# A minibinder on the aromatic face of a cold-shock domain

A tryptophan lies exposed on a β-strand of the target, a cold-shock domain (CSD) protein from Rhodospirillales. Phenylalanines, a tyrosine and a histidine continue the aromatic surface, with charged and polar residues around its rim. The binder is a helical miniprotein of 72 residues. All structures and binding effects described here come from computation, not from experiment.

Target sequence: MSDYQGDGGDVREVRGKIKWFRADKGYGFVTPADGSSDVFLHISALKDAGLQDAPEGSSIHCEVGQGRKGIQVLRIISLDTSTATARPPRRPSMPPRMSDH

Starting binder sequence: SNYSAEAAAAIMNGLAFMYELLRKKGVPVEEMSPREIVRLILKEDPDLARFVRENGFSFDDAVKMIEQYLRQ

Predicted complex (target, then binder):
Amino acid sequence: MSDYQGDGGDVREVRGKIKWFRADKGYGFVTPADGSSDVFLHISALKDAGLQDAPEGSSIHCEVGQGRKGIQVLRIISLDTSTATARPPRRPSMPPRMSDH
Amino acid sequence: SNYSAEAAAAIMNGLAFMYELLRKKGVPVEEMSPREIVRLILKEDPDLARFVRENGFSFDDAVKMIEQYLRQ
């Protein structure tokens, strides 16, 4: 008995926190709130959402599923940096996340 | 320590990513042994190194993962 949606792979919504993300390397991990294993986060998912960084401790809502190199974040629904645990960056304008000089 | 197929897959994703990143930056990874590659990856990426250890995987486990990745 297949899923009624019929045309997608196993994509699930995940809520969690950024475990760490290294913008200089272009990847990091998300820790799901439900205690499941950490999920790979590639910078392309951030860029598709108009973001450049994902500070540690930020709250993330995303879709997770099979990507090119295995299970990873496929799409970011939202990122809330107000919960970041590291020293937060300066308060940038949201879109397009331009840094202050 | 903790053994999970999901954790192993996540670590493999990180190691493979770093392998390709080093390759794109011009590091001659194809001329290096898997052991040399992993040593460089974990030196260059302390967050990944900690992630590997906290999930109970050893350096030799990471070497085997890179060996498996390169065989694909």

Each design mutates the best binder so far, called the template, and is compared with it.

## Helix 1 and the Ser37 edge

The first design is E6M + E54L. Binder Glu6, in helix 1, hydrogen-bonds to the side chain and backbone of target Ser37, while Glu54, in helix 3, forms a salt bridge with target Lys19. The pair ranks far worse. Met6 merely rests against Ser37 and Leu54 loses touch with the target. The missing salt bridge may contribute, though the two effects cannot be separated.

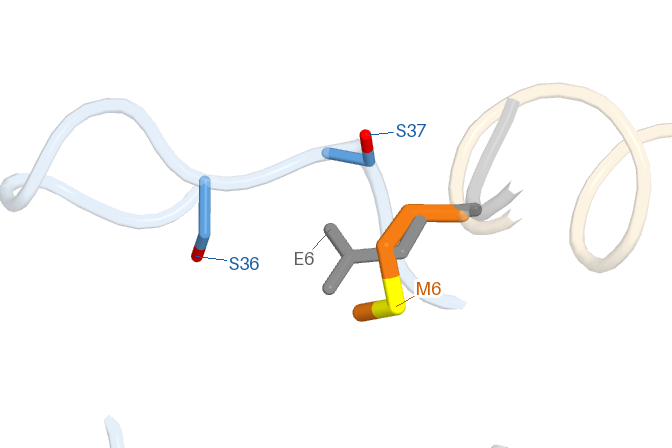
E6M near target Ser36 and Ser37, with the old side chain gray, the new one orange and target residues blue. These views use one predicted model apiece and draw its polar contacts as dashes; only those that persist from model to model count as bonds in the text.

E6D + A10E shortens the same Ser37 partner and replaces binder Ala10, which grazes target Phe29 and Asp38. A large loss is predicted, with no reliable binding mode. A carboxylate at position 10 would plausibly be both crowded and repelled by Asp38.

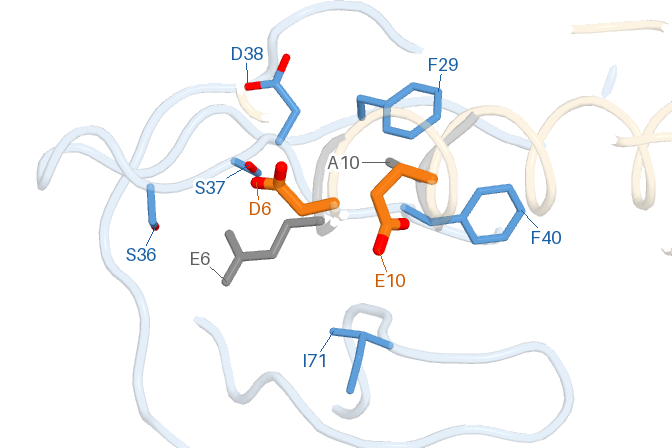
E6D + A10E overlaid on the template's pose, near target Phe29, Ser37, Asp38 and Phe40.

A10L alone puts a larger hydrocarbon at that light contact with Phe29 and Asp38. It is predicted to be strongly deleterious, and the binder's placement becomes uncertain. Since leucine adds no charge, the likely problem is lack of room.

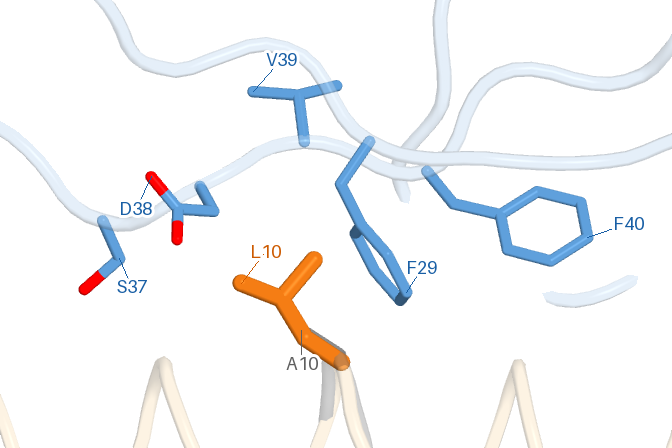
A10L overlaid on the template's pose, near target Phe29, Asp38 and Phe40.

## The aromatic face and the Lys25 loop

G14N + F51L changes binder Gly14, which brushes target Tyr27 and Phe40, and Phe51, which lies against target Lys19, Phe29 and Asp38. The design ranks far worse and yields no dependable complex. Asparagine may crowd helix 1 off the surface, or leucine may replace the flat ring poorly.

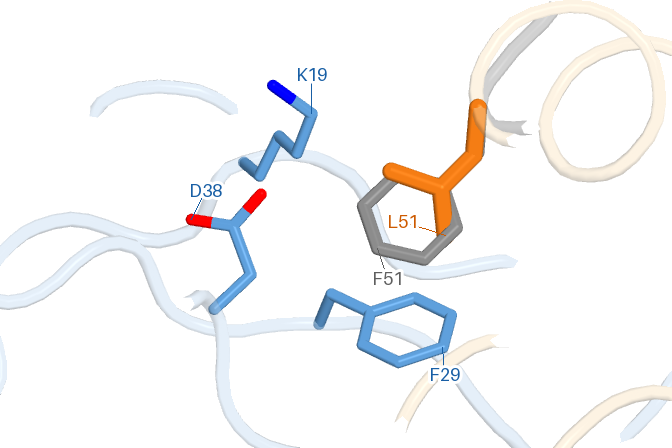
F51L overlaid on the template's pose, with target Lys19, Phe29 and Asp38.

In L21V + E44M, both original residues meet target Lys25: Leu21 by packing from helix 1, Glu44 by a backbone hydrogen bond from helix 2. The variant comes out far behind in the prediction. Val21 no longer reaches the lysine and Met44 only skims it, suggesting a loosened hold on this loop.

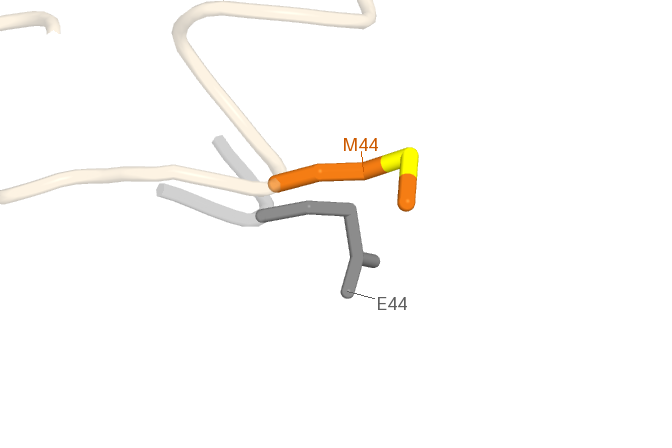
E44M, with no target residue close enough to be drawn.

E6P + L21Y again replaces the binder's partners of target Ser37 and Lys25. This combination ranks better and becomes the template. Tyr21 lies against Lys25, where a ring could offer the lysine's long chain a broad surface. Pro6 hardly touches Ser37, so the Glu6 hydrogen bonds are evidently dispensable here. Proline may suit the start of the helix, but either mutation could account for the gain.

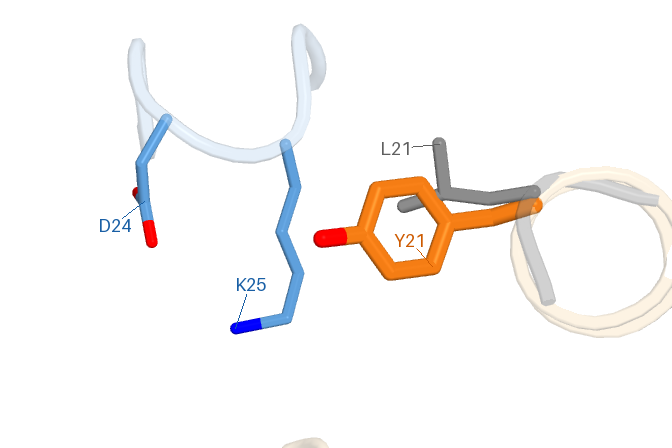
L21Y beside target Asp24 and Lys25.

## Helix 3 and its approach loop

D47S + E54D alters binder Asp47, which packs against target Trp20 and Arg22 and forms a salt bridge with the arginine, and Glu54, only lightly touching Lys19 in this template. The design is predicted to bind much more weakly. Ser47 keeps the Trp20 contact but offers Arg22 only a hydrogen bond, and Asp54 falls short of the target. Weaker pairing with the basic rim is a likely cause.

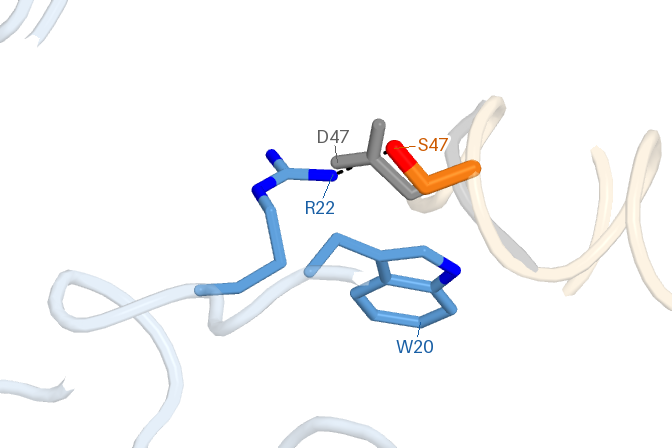
D47S beside target Trp20 and Arg22.

R23K + P46K changes binder Arg23 in helix 1 and Pro46 in helix 3, neither in lasting contact with the target. The pair is predicted to be neutral and is not retained. Both lysines also stay clear of the target.

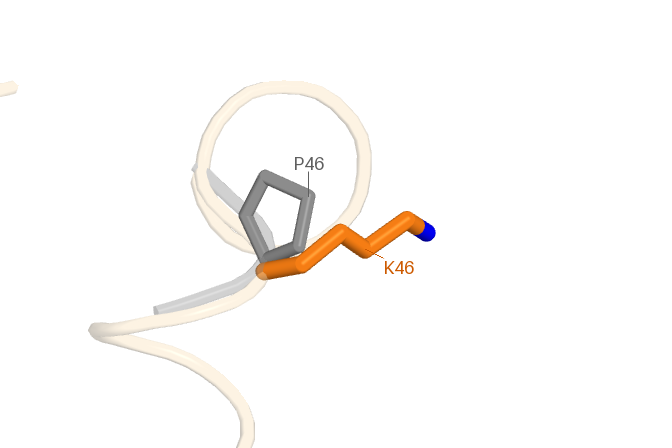
P46K, with no target residue near enough to be drawn.

D45P + F51Y replaces the binder's loop residue Asp45, which touches target Lys25 and hydrogen-bonds to Tyr27, and adds a hydroxyl to the ring facing Lys19, Phe29 and Asp38. It ranks far worse, without a trustworthy docked structure. Proline cannot make the side-chain hydrogen bond and restricts the backbone, while the hydroxyl may fit badly near Asp38.

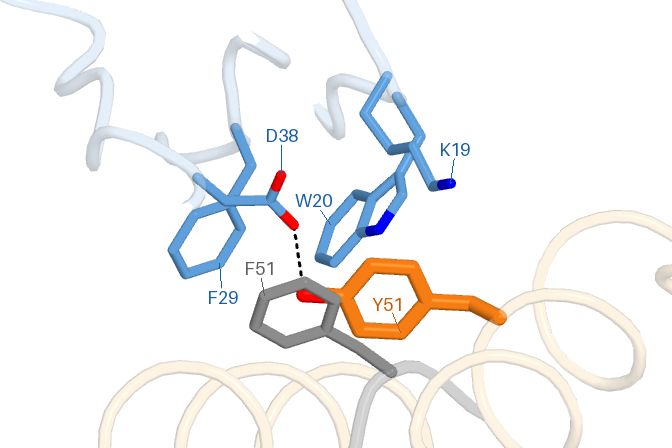
F51Y with target Lys19, Trp20, Phe29 and Asp38.

## Around Phe40 and Tyr27

N13L replaces binder Asn13, which rests on target Phe40 and hydrogen-bonds to the backbone of Ile71. The mutation is predicted to be beneficial and joins the template. Leu13 gives up the hydrogen bond but packs against Lys69 and Gly70 as well as Phe40. Fuller contact with that loop probably outweighs the loss.

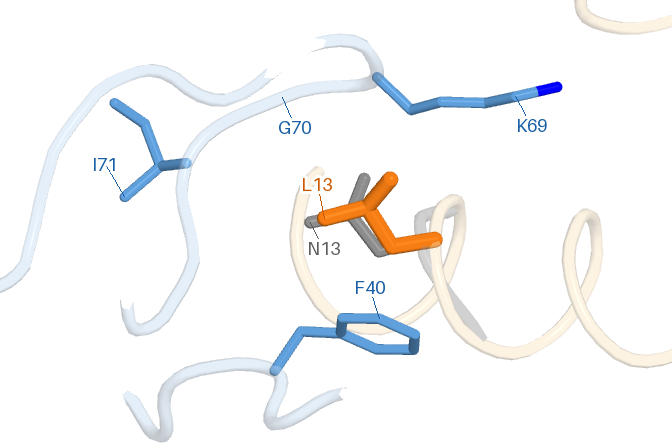
N13L among target Phe40, Lys69, Gly70 and Ile71.

F17K + Y21K replaces binder Phe17, nestled among target Lys25, Gly26, Tyr27, Phe40 and His42, and Tyr21, which flanks Lys25. The design comes out behind in the prediction. Lys17 keeps those neighbours except Lys25, and Lys21 still touches Lys25. Elsewhere, binder Asp45 gains a salt bridge to that lysine and Pro6 settles against Ser37. Even so, flexible cations seem poor substitutes for rings on an aromatic patch beside a positive charge.

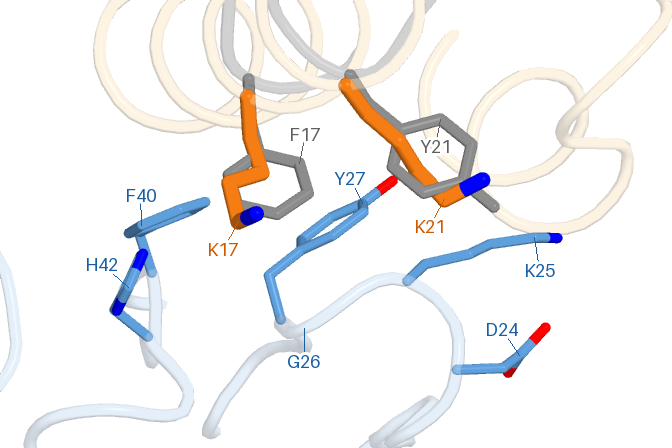
F17K + Y21K near target Lys25, Gly26, Tyr27, Phe40 and His42.

A7E + D45N changes binder Ala7, at the fringe of target Ser37, and Asp45, the partner of Lys25 and Tyr27. The ranking is essentially unchanged, and the template stays. Glu7 remains peripheral, Asn45 preserves both contacts, and binder Leu48 now packs against Trp20. Position 45 appears not to need a charge as long as it can hydrogen-bond to Tyr27.

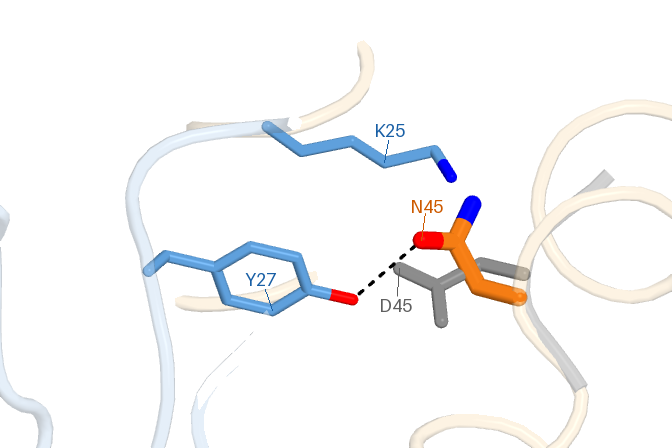
D45N beside target Lys25 and Tyr27.

## The surface around Phe29

A10M + F51I mutates two binder residues facing target Phe29 and Asp38, the alanine lightly and the phenylalanine closely, with Lys19 also beside the ring. The predicted loss is large. Met10 now presses on Phe29 and Asp38, while Ile51 touches Lys19, Trp20 and Phe29 but leaves Asp38. The contacts alone do not explain the result, though crowding at position 10 would fit the earlier designs.

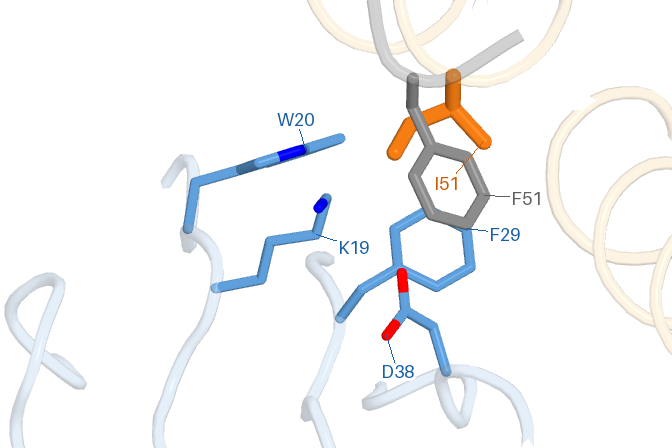
F51I with target Lys19, Trp20, Phe29 and Asp38.

A10L + Y21E enlarges the alanine beside Phe29 and Asp38 and puts an acid in place of the ring on target Lys25. It ranks far worse, and no convincing complex emerges. Leu10 was deleterious by itself in the prediction, so little can be learned about Glu21.

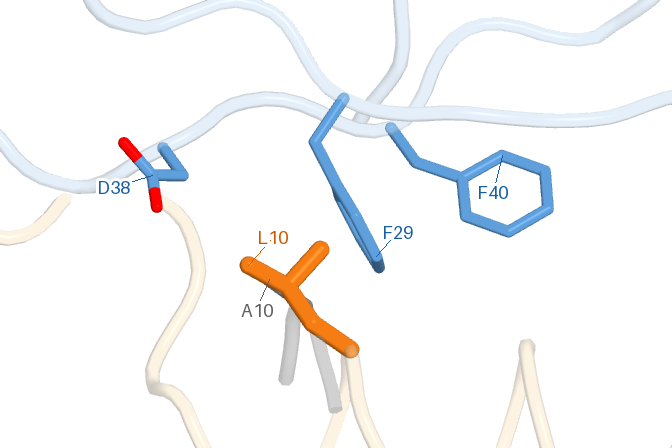
A10L near target Phe29, Asp38 and Phe40.

P6A + L48E changes binder Pro6, just touching target Ser37, and Leu48, which skirts Trp20, Tyr27 and Phe29 from helix 3. Much weaker binding is predicted, with no settled orientation. Burying a carboxylate beside those rings would be costly, although the loss of proline may also matter.

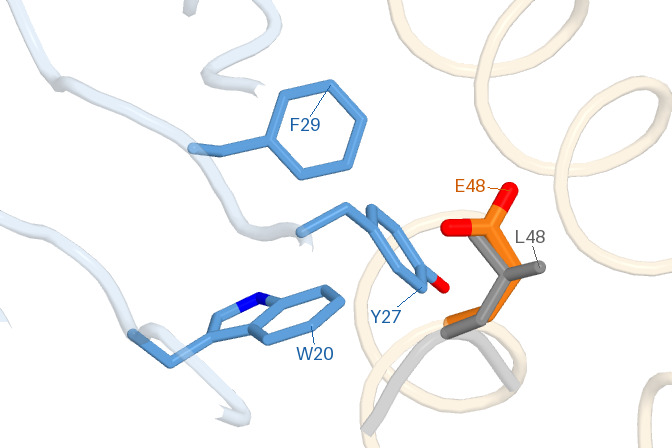
L48E overlaid on the template's pose, near target Trp20, Tyr27 and Phe29.

## Backbone groups on either side of Phe40

L13Q + F57V replaces binder Leu13, packed against target Phe40, Lys69 and Gly70, and Phe57, a loop residue without steady target contact. The prediction shows a gain, and both mutations enter the template. Gln13 keeps the Phe40 contact and hydrogen-bonds to the backbones of Lys69 and Ile71, apparently combining reach with polarity. Binder Glu44 regains its backbone hydrogen bond to Lys25, and Phe51 picks up Trp20. Val57 stays off the target, but an indirect contribution cannot be excluded.

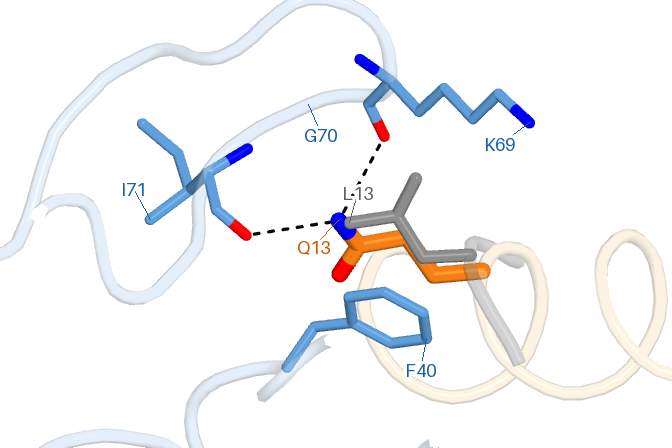
L13Q among target Phe40, Lys69, Gly70 and Ile71.

F17Y adds a hydroxyl to the binder ring surrounded by target Lys25, Gly26, Tyr27, Phe40 and His42. It ranks about level with the template and is not adopted. Tyr17 keeps most of the packing and hydrogen-bonds to the backbones of Lys25 and Gly26. These bonds may only repay the cost of taking the hydroxyl out of water.

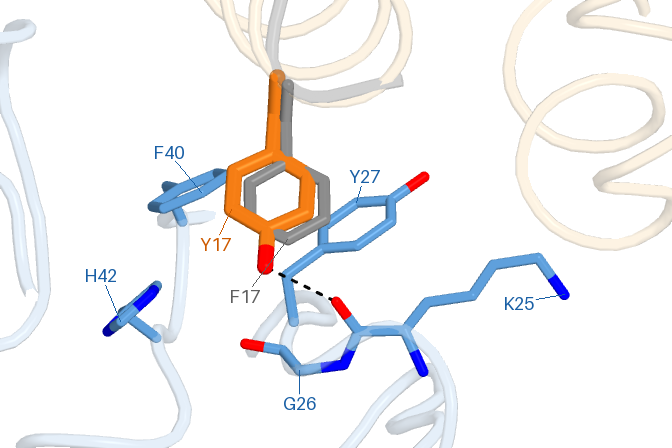
F17Y with target Lys25, Gly26, Tyr27, Phe40 and His42.

## What the target wants from a binder

The best design carries E6P + N13Q + L21Y + F57V. It ranks far better than the starting binder, and its interface is predicted with confidence.

Best binder sequence: SNYSAPAAAAIMQGLAFMYEYLRKKGVPVEEMSPREIVRLILKEDPDLARFVRENGVSFDDAVKMIEQYLRQ

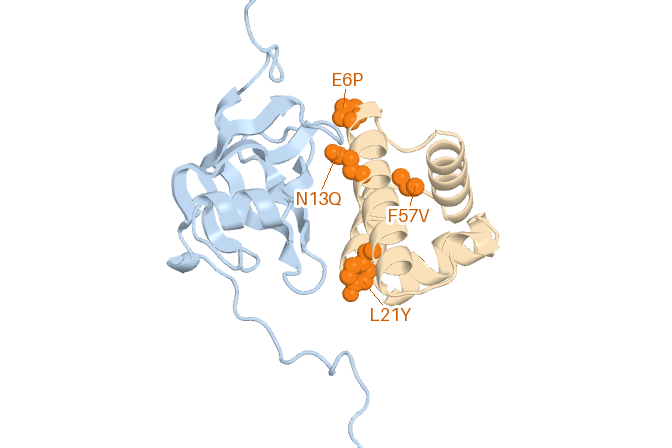
The whole final complex, with the target pale blue, the binder pale orange and side chains that differ from the start as orange spheres.

The predictions favor binder rings on the target's aromatic face: phenylalanine or tyrosine at 17, against Tyr27, Phe40 and His42, and phenylalanine at 51, against Trp20 and Phe29. Glutamine at 13 covers Phe40 while bonding to the backbone of Lys69 and Ile71. Around target Lys25, the favored arrangement has binder Met18, Tyr21, Glu44 and a hydrogen-bonding aspartate or asparagine at 45. Binder Asp47 and Glu54 pair with target Arg22 and Lys19, and Pro6 serves at the Ser37 edge without hydrogen bonds.

The clearest thing to avoid is bulk at binder position 10, where alanine is favored. Mutations tested only in pairs give more tentative warnings: against enlarging Gly14, replacing Phe51, placing lysines at 17 and 21, putting proline at 45 or an acid at 48, and removing or shortening the acids that face the target's basic rim.